Nanobody substitutions against a bacterial ATPase

The surface this nanobody covers on its target, a bacterial ATPase, is mostly loops, with short pieces of strand and helix. It offers several prolines and a tryptophan for packing, backbone groups for hydrogen bonding, and a few charged side chains.

Target sequence: MTDTPPIGQRQRRDRLIREHEHDPYKVRSKLPEPSVCPQCGVAYQDGRWQWPGQPPENPHEELCPACRRTNDHYPAGIVRLEGGFLRAHEKEILSLARHEEGLENGEHPLHRIMAVEHEDGALVIKTTDIHLPRRIGEAVDRAYNGTLDFHYEEETYLLRVAWSREA

Starting nanobody: QVQLQESGGGLVQPGGSLRLSCAASGGTISIPAMSWVRQAPGEGREWVSSINYNGASIFYADSVKGRFTIARDNVKNTLYLLMDSLKSDDTAVYYCAKGVLFNRVERFDHWGQGTQVTVSS

Backbone model:
Amino acid sequence: MTDTPPIGQRQRRDRLIREHEHDPYKVRSKLPEPSVCPQCGVAYQDGRWQWPGQPPENPHEELCPACRRTNDHYPAGIVRLEGGFLRAHEKEILSLARHEEGLENGEHPLHRIMAVEHEDGALVIKTTDIHLPRRIGEAVDRAYNGTLDFHYEEETYLLRVAWSREA
Amino acid sequence: QVQLQESGGGLVQPGGSLRLSCAASGGTISIPAMSWVRQAPGEGREWVSSINYNGASIFYADSVKGRFTIARDNVKNTLYLLMDSLKSDDTAVYYCAKGVLFNRVERFDHWGQGTQVTVSS
């Protein structure tokens, strides 16, 4: 039973009430509609951010929460990948993470990779949300079978994902 | 501090095709939405096309829809504009820019150097 979350994750992470209390970048439903993020092009329509099917007419400008986090360098997710296997297969692993981002972003436009960095031989992927980092960790572990761990810091609305494989 | 470099322009006959490229270089920033904008001699700037960072949303001005194709390669950090069925009205300097502005070309902040496209018989 390896899918049981750590003690610090006893409460479900997908409960909307708790996410609203702790996400400092969550936009309330009082934005003018339509609004468009000038940085990434996502539109606020029907009370939510979505990729528009056609250019919105006469949109207001509003930076979306994902671009705000990116500009502030304030991630909601951190995926740390390390070990000898990572160093030998980094290109394939990063390609897998980008693929998972594409799938997630189609339904959840604010779920994005915002930075990819190297720290002490580890690959560090930072995200604008708490769901994509879990998806990345699970996809990498499913494909390459290493050691996977999650830690949710509720007060900062931050998910840390650790994956490692030596060989 | 992203640097942009357009290339691929030239002289072409009506009905011809060109592929423009825009190479982006910079630090480890997130991949932004990108746009093509053009300016004909003596005229204001005209938005041509935009693509979001992962290619999920693509938009074209009515004047080029069906003839131009925008694409991006995030591995090479390169933006492309494939132009088919070119008309004399497409003669302009073409610029790539960071962001999505649709008809709001005055809001572009980061311009490349431009590449000249001339469609002439």
């Amino acid at each position: 039973m390896t899918d049981t979350p750590p003690i610090g994750q006893r409460q479900r992470r997908d409960r909307l009430i708790r996410e609203h209390e702790h996400d400092p970048y969550k936009v309330r439903s009082k934005l003018p509609e339509p609004s468009v993020c000038p940085q990434c092009g996502v539109a606020y329509q029907d009370g939510r951010w979505q990729w528009p099917g056609q250019p919105p007419e006469n949109p207001h400008e509003e930076l979306c929460p994902a671009c705000r986090r990116t500009n502030d360098h304030y991630p909601a997710g951190i995926v740390r990948l390390e070990g000898g296997f990572l160093r030998a297969h980094e290109k394939e692993i990063l390609s897998l993470a980008r693929h998972e981002e594409g799938l997630e972003n189609g339904e959840h436009p604010l779920h994005r990779i915002m930075a990819v960095e190297h720290e002490d031989g580890a690959l560090v992927i930072k995200t604008t949300d708490i769901h994509l980092p879990r998806r990345i960790g699970e996809a990498v572990d499913r494909a390459y079978n290493g050691t996977l761990d999650f830690h949710y810091e509720e007060e900062t609305y931050l998910l840390r994902v650790a994956w490692s494989r030596e060989a | 501090q992203v640097q942009l470099q357009e290339s691929g322009g030239g002289l072409v006959q009506p009905g011809g095709s060109l592929r423009l490229s825009c190479a982006a270089s910079g630090g480890t920033i997130s991949i932004p939405a990108m746009s093509w904008v053009r300016q004909a001699p003596g005229e204001g700037r005209e938005w041509v096309s935009s693509i979001n960072y992962n290619g999920a949303s693509i938009f074209y001005a009515d004047s080029v829809k069906g003839r131009f194709t925008i694409a991006r390669d995030n591995v090479k950090n390169t933006l492309y504009l494939l132009m088919d069925s070119l008309k004399s009205d497409d003669t302009a300097v073409y610029y790539c820019a960071k962001g999505v502005l649709f008809n709001r070309v005055e809001r572009f902040d980061h311009w490349g150097q431009g590449t000249q496209v001339t469609v002439s018989s």

All structures and binding outcomes here are computer predictions, and none is measured. Numbering is sequential along each chain, without an antibody scheme, and residues belong to the nanobody unless marked as the target's. Each variant is built on, and compared with, the parent sequence, meaning the best design so far.

1. R104L replaces a CDR3 arginine that forms a salt bridge with target E61 and a hydrogen bond to the backbone of target P59. Predicted binding is about the same, and the parent sequence stays. Leucine only grazes target E61, so the arginine's polar contacts seem dispensable, perhaps because R107 also pairs with that glutamate.

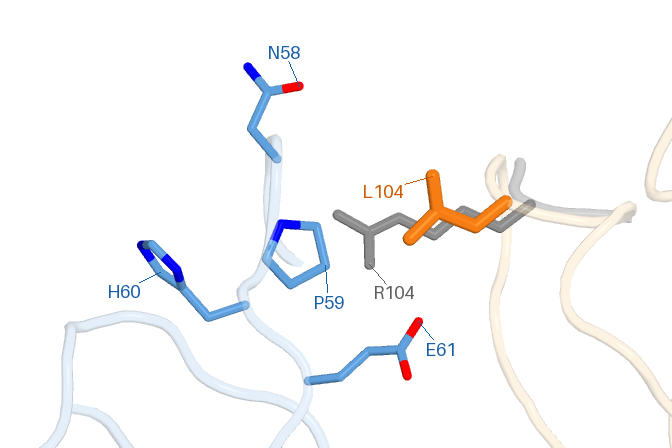
R104L beside target P59 and E61, with the old side chain gray, the new one orange and target residues blue. Dashes in these pictures mark polar contacts in a single prediction; the text follows the consensus of the predictions, so the two can differ.

2. P32D changes a CDR1 proline that lightly brushes target Q39. The variant scores far above the parent sequence and takes its place. Aspartate touches target Q39 just as lightly, although L101 now packs against target E61. These contacts do not explain so large a gain, which may reflect a change in the loop's preferred shape.

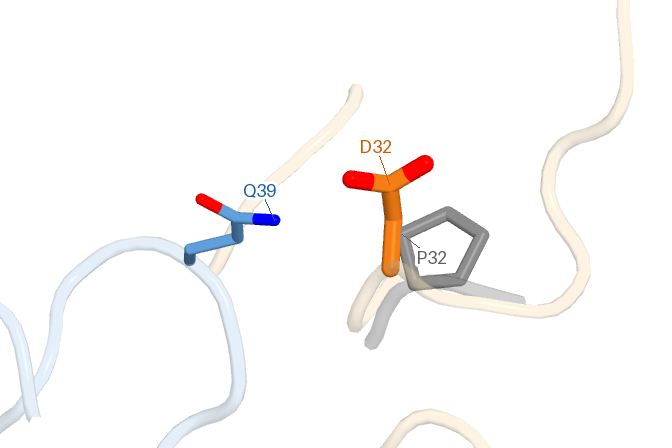
P32D next to target Q39.

3. I31N and V100F come together. In CDR1, I31 skims target Q39, T70 and M114, while V100 in CDR3 shares a backbone hydrogen bond with target P38. The pair scores level with the parent sequence and is not kept. N31 rests on target T70 and bonds to the backbone of target M114, and F100 keeps its backbone bond while reaching target G41. Added contacts need not bring a net benefit.

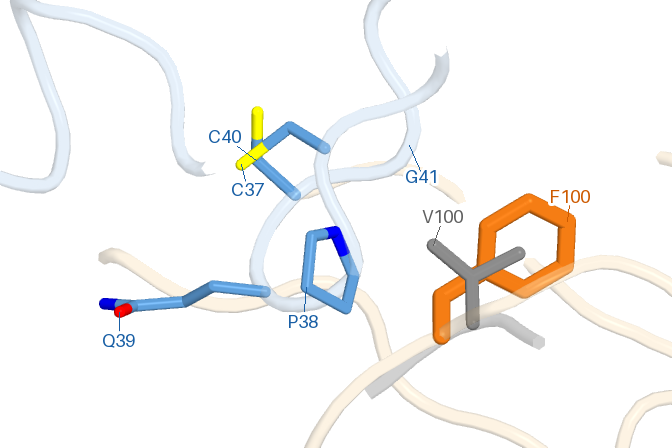
V100F with target P38, G41 and their neighbors.

4. A33Y enlarges a CDR1 alanine that lies against target C40 and bonds backbone to backbone with target Q39. It is disfavored by the calculation. Tyrosine retains both contacts and adds target G41, but V100 loses its backbone bond to target P38, and L101 its packing there. The ring probably crowds CDR3 out of position.

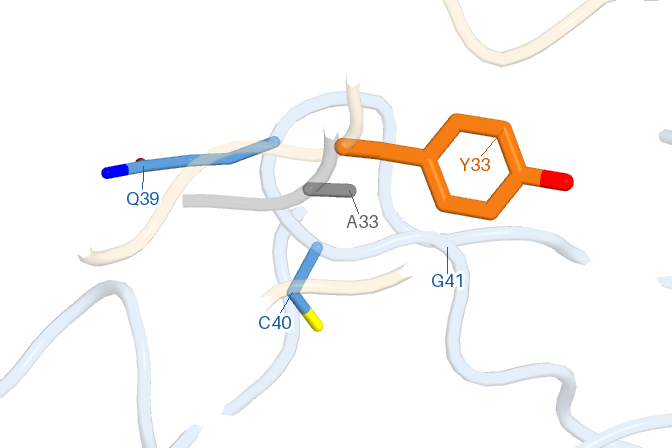
A33Y against target Q39, C40 and G41.

5. A33S changes the same alanine on target C40, and S57G trims a CDR2 serine at the fringe of target W51 and P52. Predicted binding is weaker. S33 adds hydrogen bonds to the backbone of target Q39 and C40, G57 makes no lasting contact, and Y53 trades its bond to target E101 for one to target R112. Burying a hydroxyl or loosening CDR2 could each be responsible.

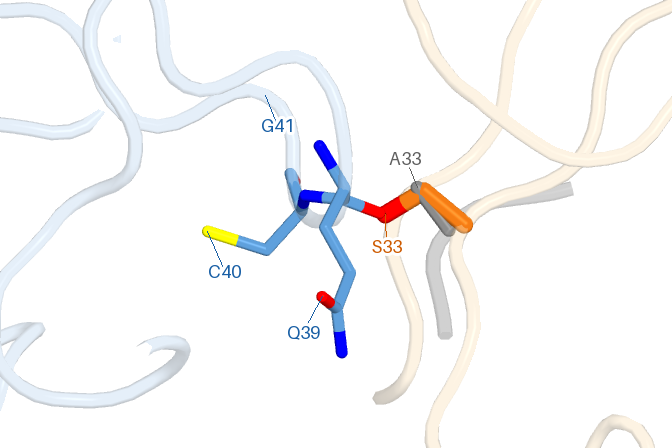
A33S with target Q39, C40 and G41.

6. A56R alters a CDR2 alanine with no stable contact, and L101Y a CDR3 leucine lying on target P38 and E61. The modelled interface improves, and both enter the parent sequence. R56 lies on target W51 and bonds to the backbone of target G102, while Y101 keeps the leucine's partners. Y53 also gains packing and a backbone bond with target C40, though it loses its bond to target E101. Either substitution could supply the gain.

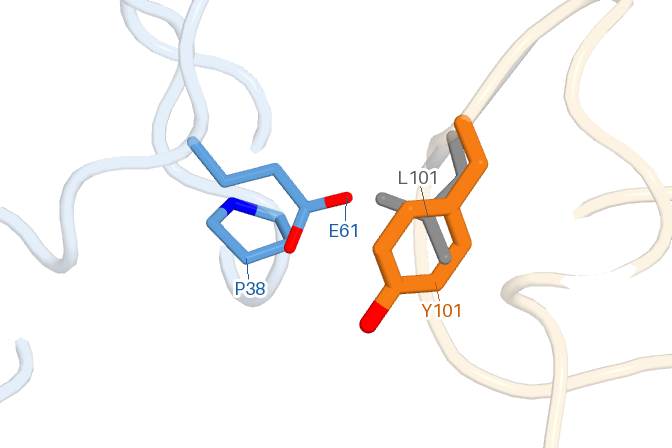
L101Y beside target P38 and E61.

7. Y53D replaces the CDR2 tyrosine that nestles against target C40, W51 and R112 and shares a backbone bond with that cysteine. The variant scores far below the parent sequence. Aspartate hardly reaches target C40 and W51, N54 loses its bond to target N105, and R56 comes off target W51. A short, charged side chain apparently cannot fill the space or support its neighbors.

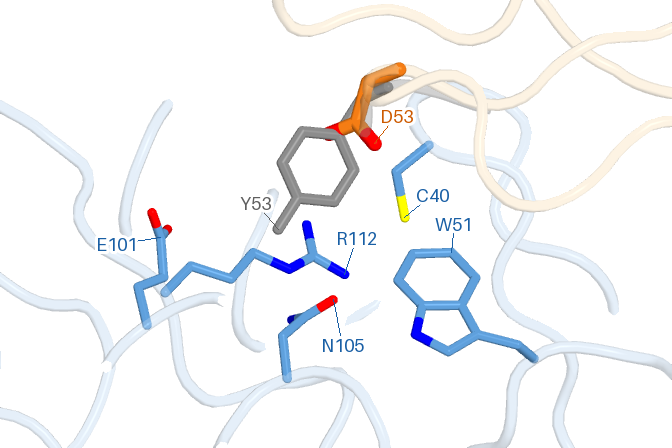
Y53D among target C40, W51, E101, N105 and R112.

8. N54L and S57V make two CDR2 positions hydrophobic. N54 touches target W51 and bonds to target N105, while S57 rests on target P52 and bonds to its backbone. Predicted binding is essentially unchanged, so neither is carried forward. L54 meets target N105, V57 meets target W51, and Y53 regains target E101 but leaves target C40. Gains and losses may simply cancel.

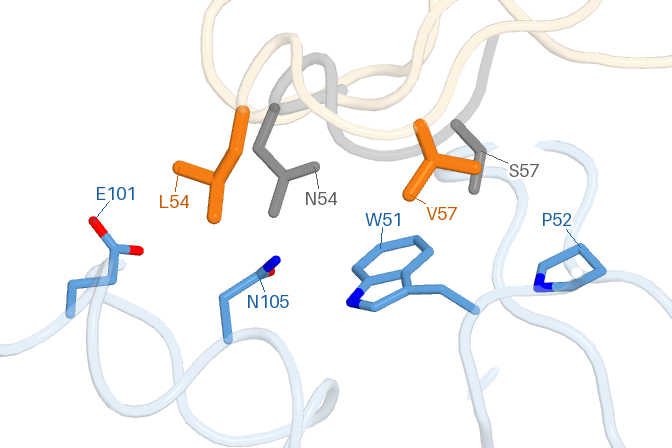
N54L and S57V with target W51, P52, E101 and N105.

9. N52L changes a CDR2 asparagine resting on target W51, and R56S removes the arginine that contacts target W51 and G102. The pair is expected to enhance affinity and becomes the parent sequence. L52 spreads across target G41, W51 and P52, S56 has no persistent contact, and Y53 bonds to target E101 again, while N54 and S57 lose hydrogen bonds. Leucine's fit to this nonpolar patch is the likely cause, though it is not tested alone.

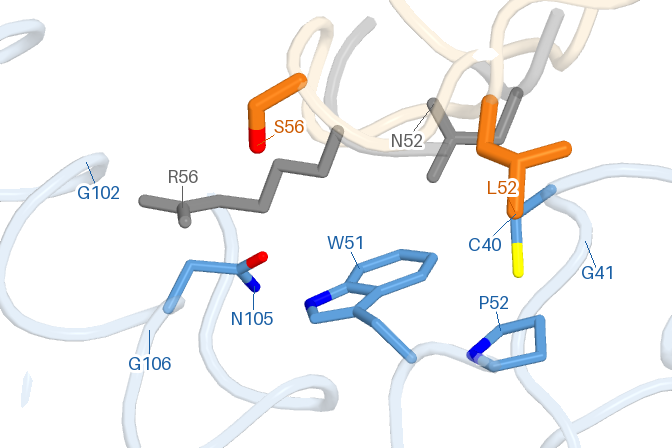
N52L and R56S near target G41, W51, P52 and G102.

10. D32Y replaces the aspartate that grazes target Q39, and R107Y a CDR3 arginine salt-bridged to target E61. The modelled interface deteriorates sharply. Neither tyrosine finds a stable partner, and the nanobody shifts on the target. The lost charge pair may matter, but position 32 has already proved sensitive on its own, so the blame cannot be assigned.

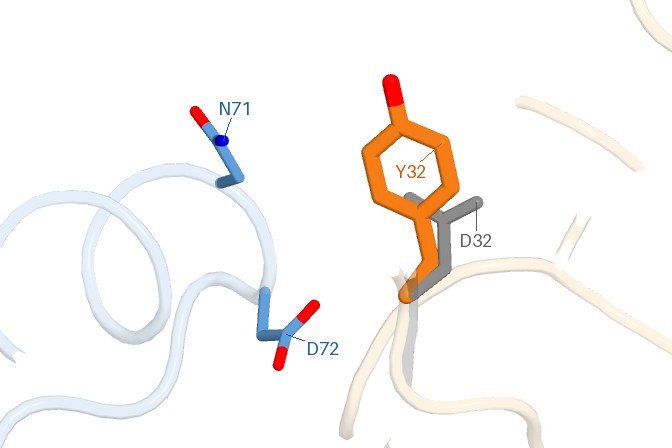
D32Y near target N71 and D72, with the old nanobody overlaid on the new pose.

11. G99L and F102N both fall in CDR3, where G99 just reaches target P38 and F102 covers target P55 and P56. The variant scores below the parent sequence. L99 packs against target P38, but V100 loses both its packing and its backbone bond there. N102 makes no steady contact, and Y101 takes up the two prolines. Crowding at 99 and loss of the ring at 102 are both plausible costs.

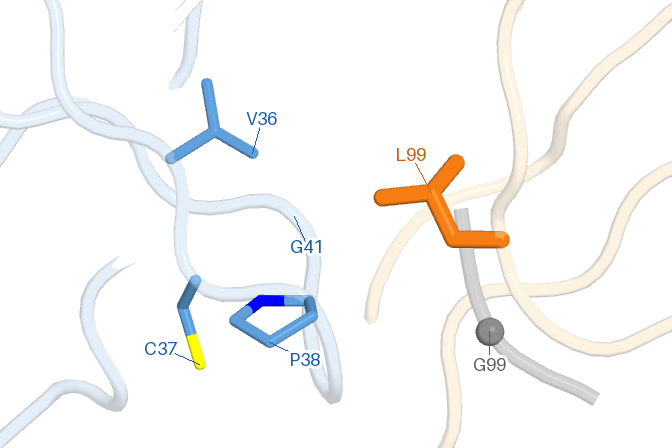
G99L with target V36, C37, P38 and G41.

12. F59Y adds a hydroxyl to the CDR2 ring lying along target P52 through P55, and Y101P replaces the tyrosine on target P38 and E61. Predicted binding is much weaker. Y59 keeps target Q54 and P55 and bonds to the backbone of target P52, whereas P101 loses contact. Proline is the likelier culprit, since it also constrains the loop, but the effects are not separated.

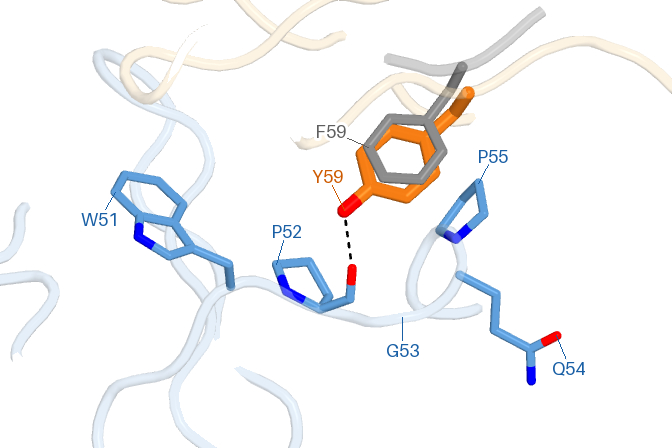
F59Y along target W51 through P55.

13. G99V alone puts a branched side chain on the glycine bordering target P38. It is strongly disfavored by the calculation. Valine makes no more than marginal contact, and V100 stops packing against target P38, although D32 gains a bond to target Q39. The loop may need a backbone shape that glycine adopts easily and valine resists.

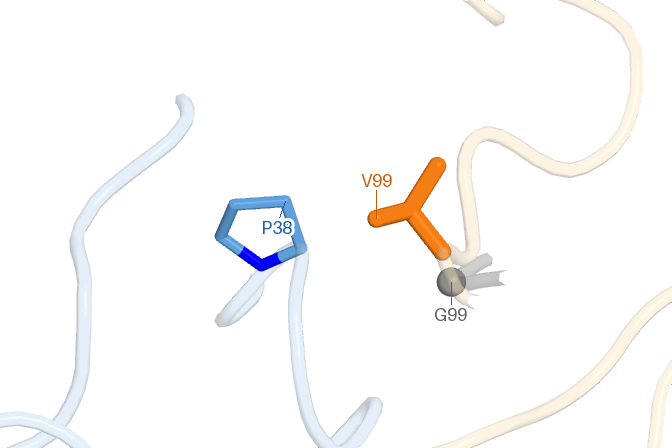
G99V next to target P38.

14. Y53M and F59V remove two rings. Y53 contacts target C40, W51 and R112 and bonds to target E101 and the backbone of target I113, while F59 spans target P52 through P55. The pair is expected to reduce affinity greatly. Methionine preserves the packing but not those two bonds, and valine holds only target P55. The nanobody shifts and CDR3 loses contacts with target P38, suggesting that one or both rings help set its orientation.

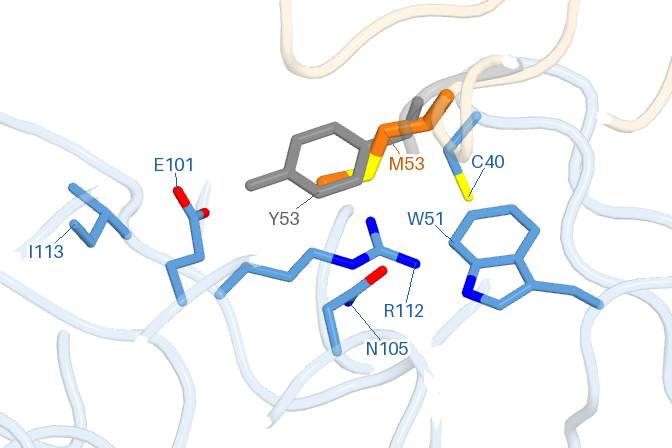
Y53M among target C40, W51, E101, R112 and I113.

15. L52V shortens the leucine on target G41, W51 and P52, and F59V again removes the ring along target P52 through P55. The modelled interface deteriorates. V52 keeps target G41 and W51, and V59 keeps target Q54 and P55, but neither covers target P52. The valines are probably too short to enclose that proline.

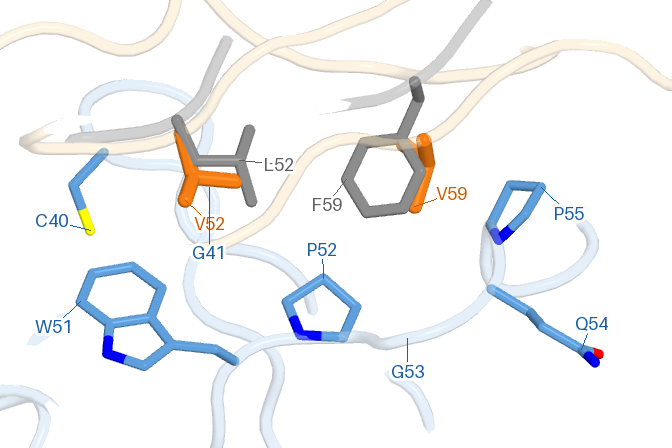
L52V and F59V with target G41 and W51 through P55.

16. G99W places the largest side chain at the glycine that skims target P38. The variant scores below the parent sequence. Tryptophan finds no lasting contact, so the interface offers little explanation. Valine does more harm despite being smaller, which points toward backbone preference more than bulk alone.

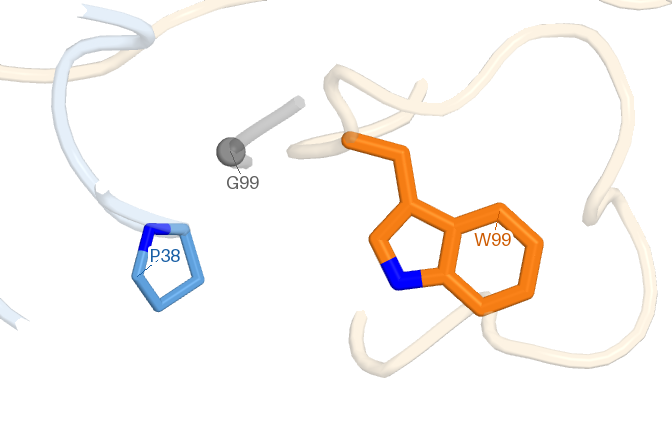
G99W beside target P38.

17. L52R puts a charge where leucine covers target G41, W51 and P52, and R107L removes a salt bridge to target E61. Predicted binding is far weaker. R52 bonds to target N105 but sits close to the like charge of target R112, and L107 scarcely reaches target E61. The nanobody moves, taking A33 and Y53 off their packing with target C40. Repulsion and the missing salt bridge may both contribute.

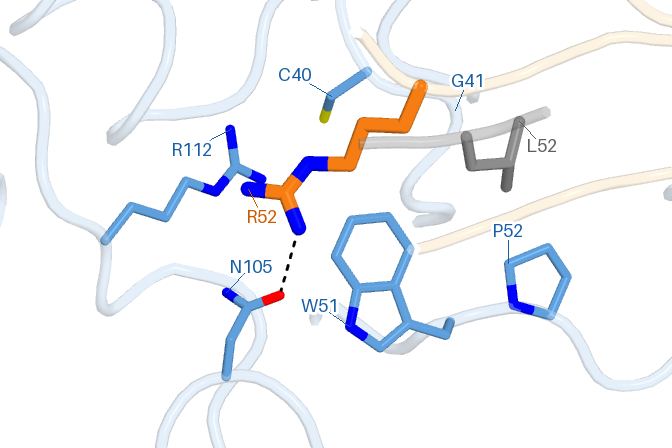
L52R among target C40, W51, N105 and R112.

18. Y101E swaps the tyrosine on target P38 and E61 for an acid. It is expected to reduce affinity. The packing disappears and the new carboxylate lies near that of target E61, so lost surface and charge repulsion probably act together.

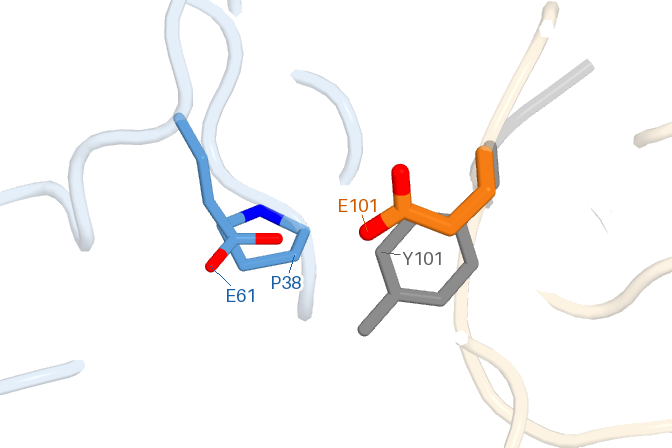
Y101E with target P38 and E61.

The best design is variant 9, which carries P32D, N52L, A56S and L101Y relative to the start. It scores far above the starting nanobody, and its interface is predicted with confidence.

Final sequence: QVQLQESGGGLVQPGGSLRLSCAASGGTISIDAMSWVRQAPGEGREWVSSILYNGSSIFYADSVKGRFTIARDNVKNTLYLLMDSLKSDDTAVYYCAKGVYFNRVERFDHWGQGTQVTVSS

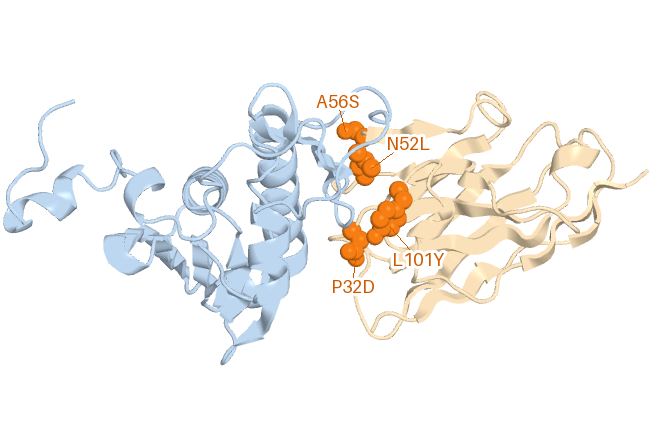
The final complex, with the target pale blue, the nanobody pale orange and side chains that differ from the start as orange spheres.

Against this target, the predictions favor broad nonpolar packing from CDR2. That means leucine at 52 over target W51 and P52, phenylalanine at 59 along the adjoining loop, and tyrosine at 53, which both packs and hydrogen-bonds. In CDR3 they favor tyrosine at 101 on target P38 and E61. They also support keeping F102 on target P55 and P56, and R107 paired with target E61, although those two are only changed alongside other substitutions. Position 104 tolerates the loss of its charge.

Some of the favored residues are small. Alanine at 33 and glycine at 99 appear to let the nanobody's backbone sit closely against target P38 and Q39, and aspartate at 32 is strongly preferred to proline despite minimal contact. The calculations argue against larger side chains at 33 or 99, shrinking the packing residues of CDR2, and acids at 53 or 101. With less certainty, they also argue against proline at 101 and a positive charge at 52, near target R112.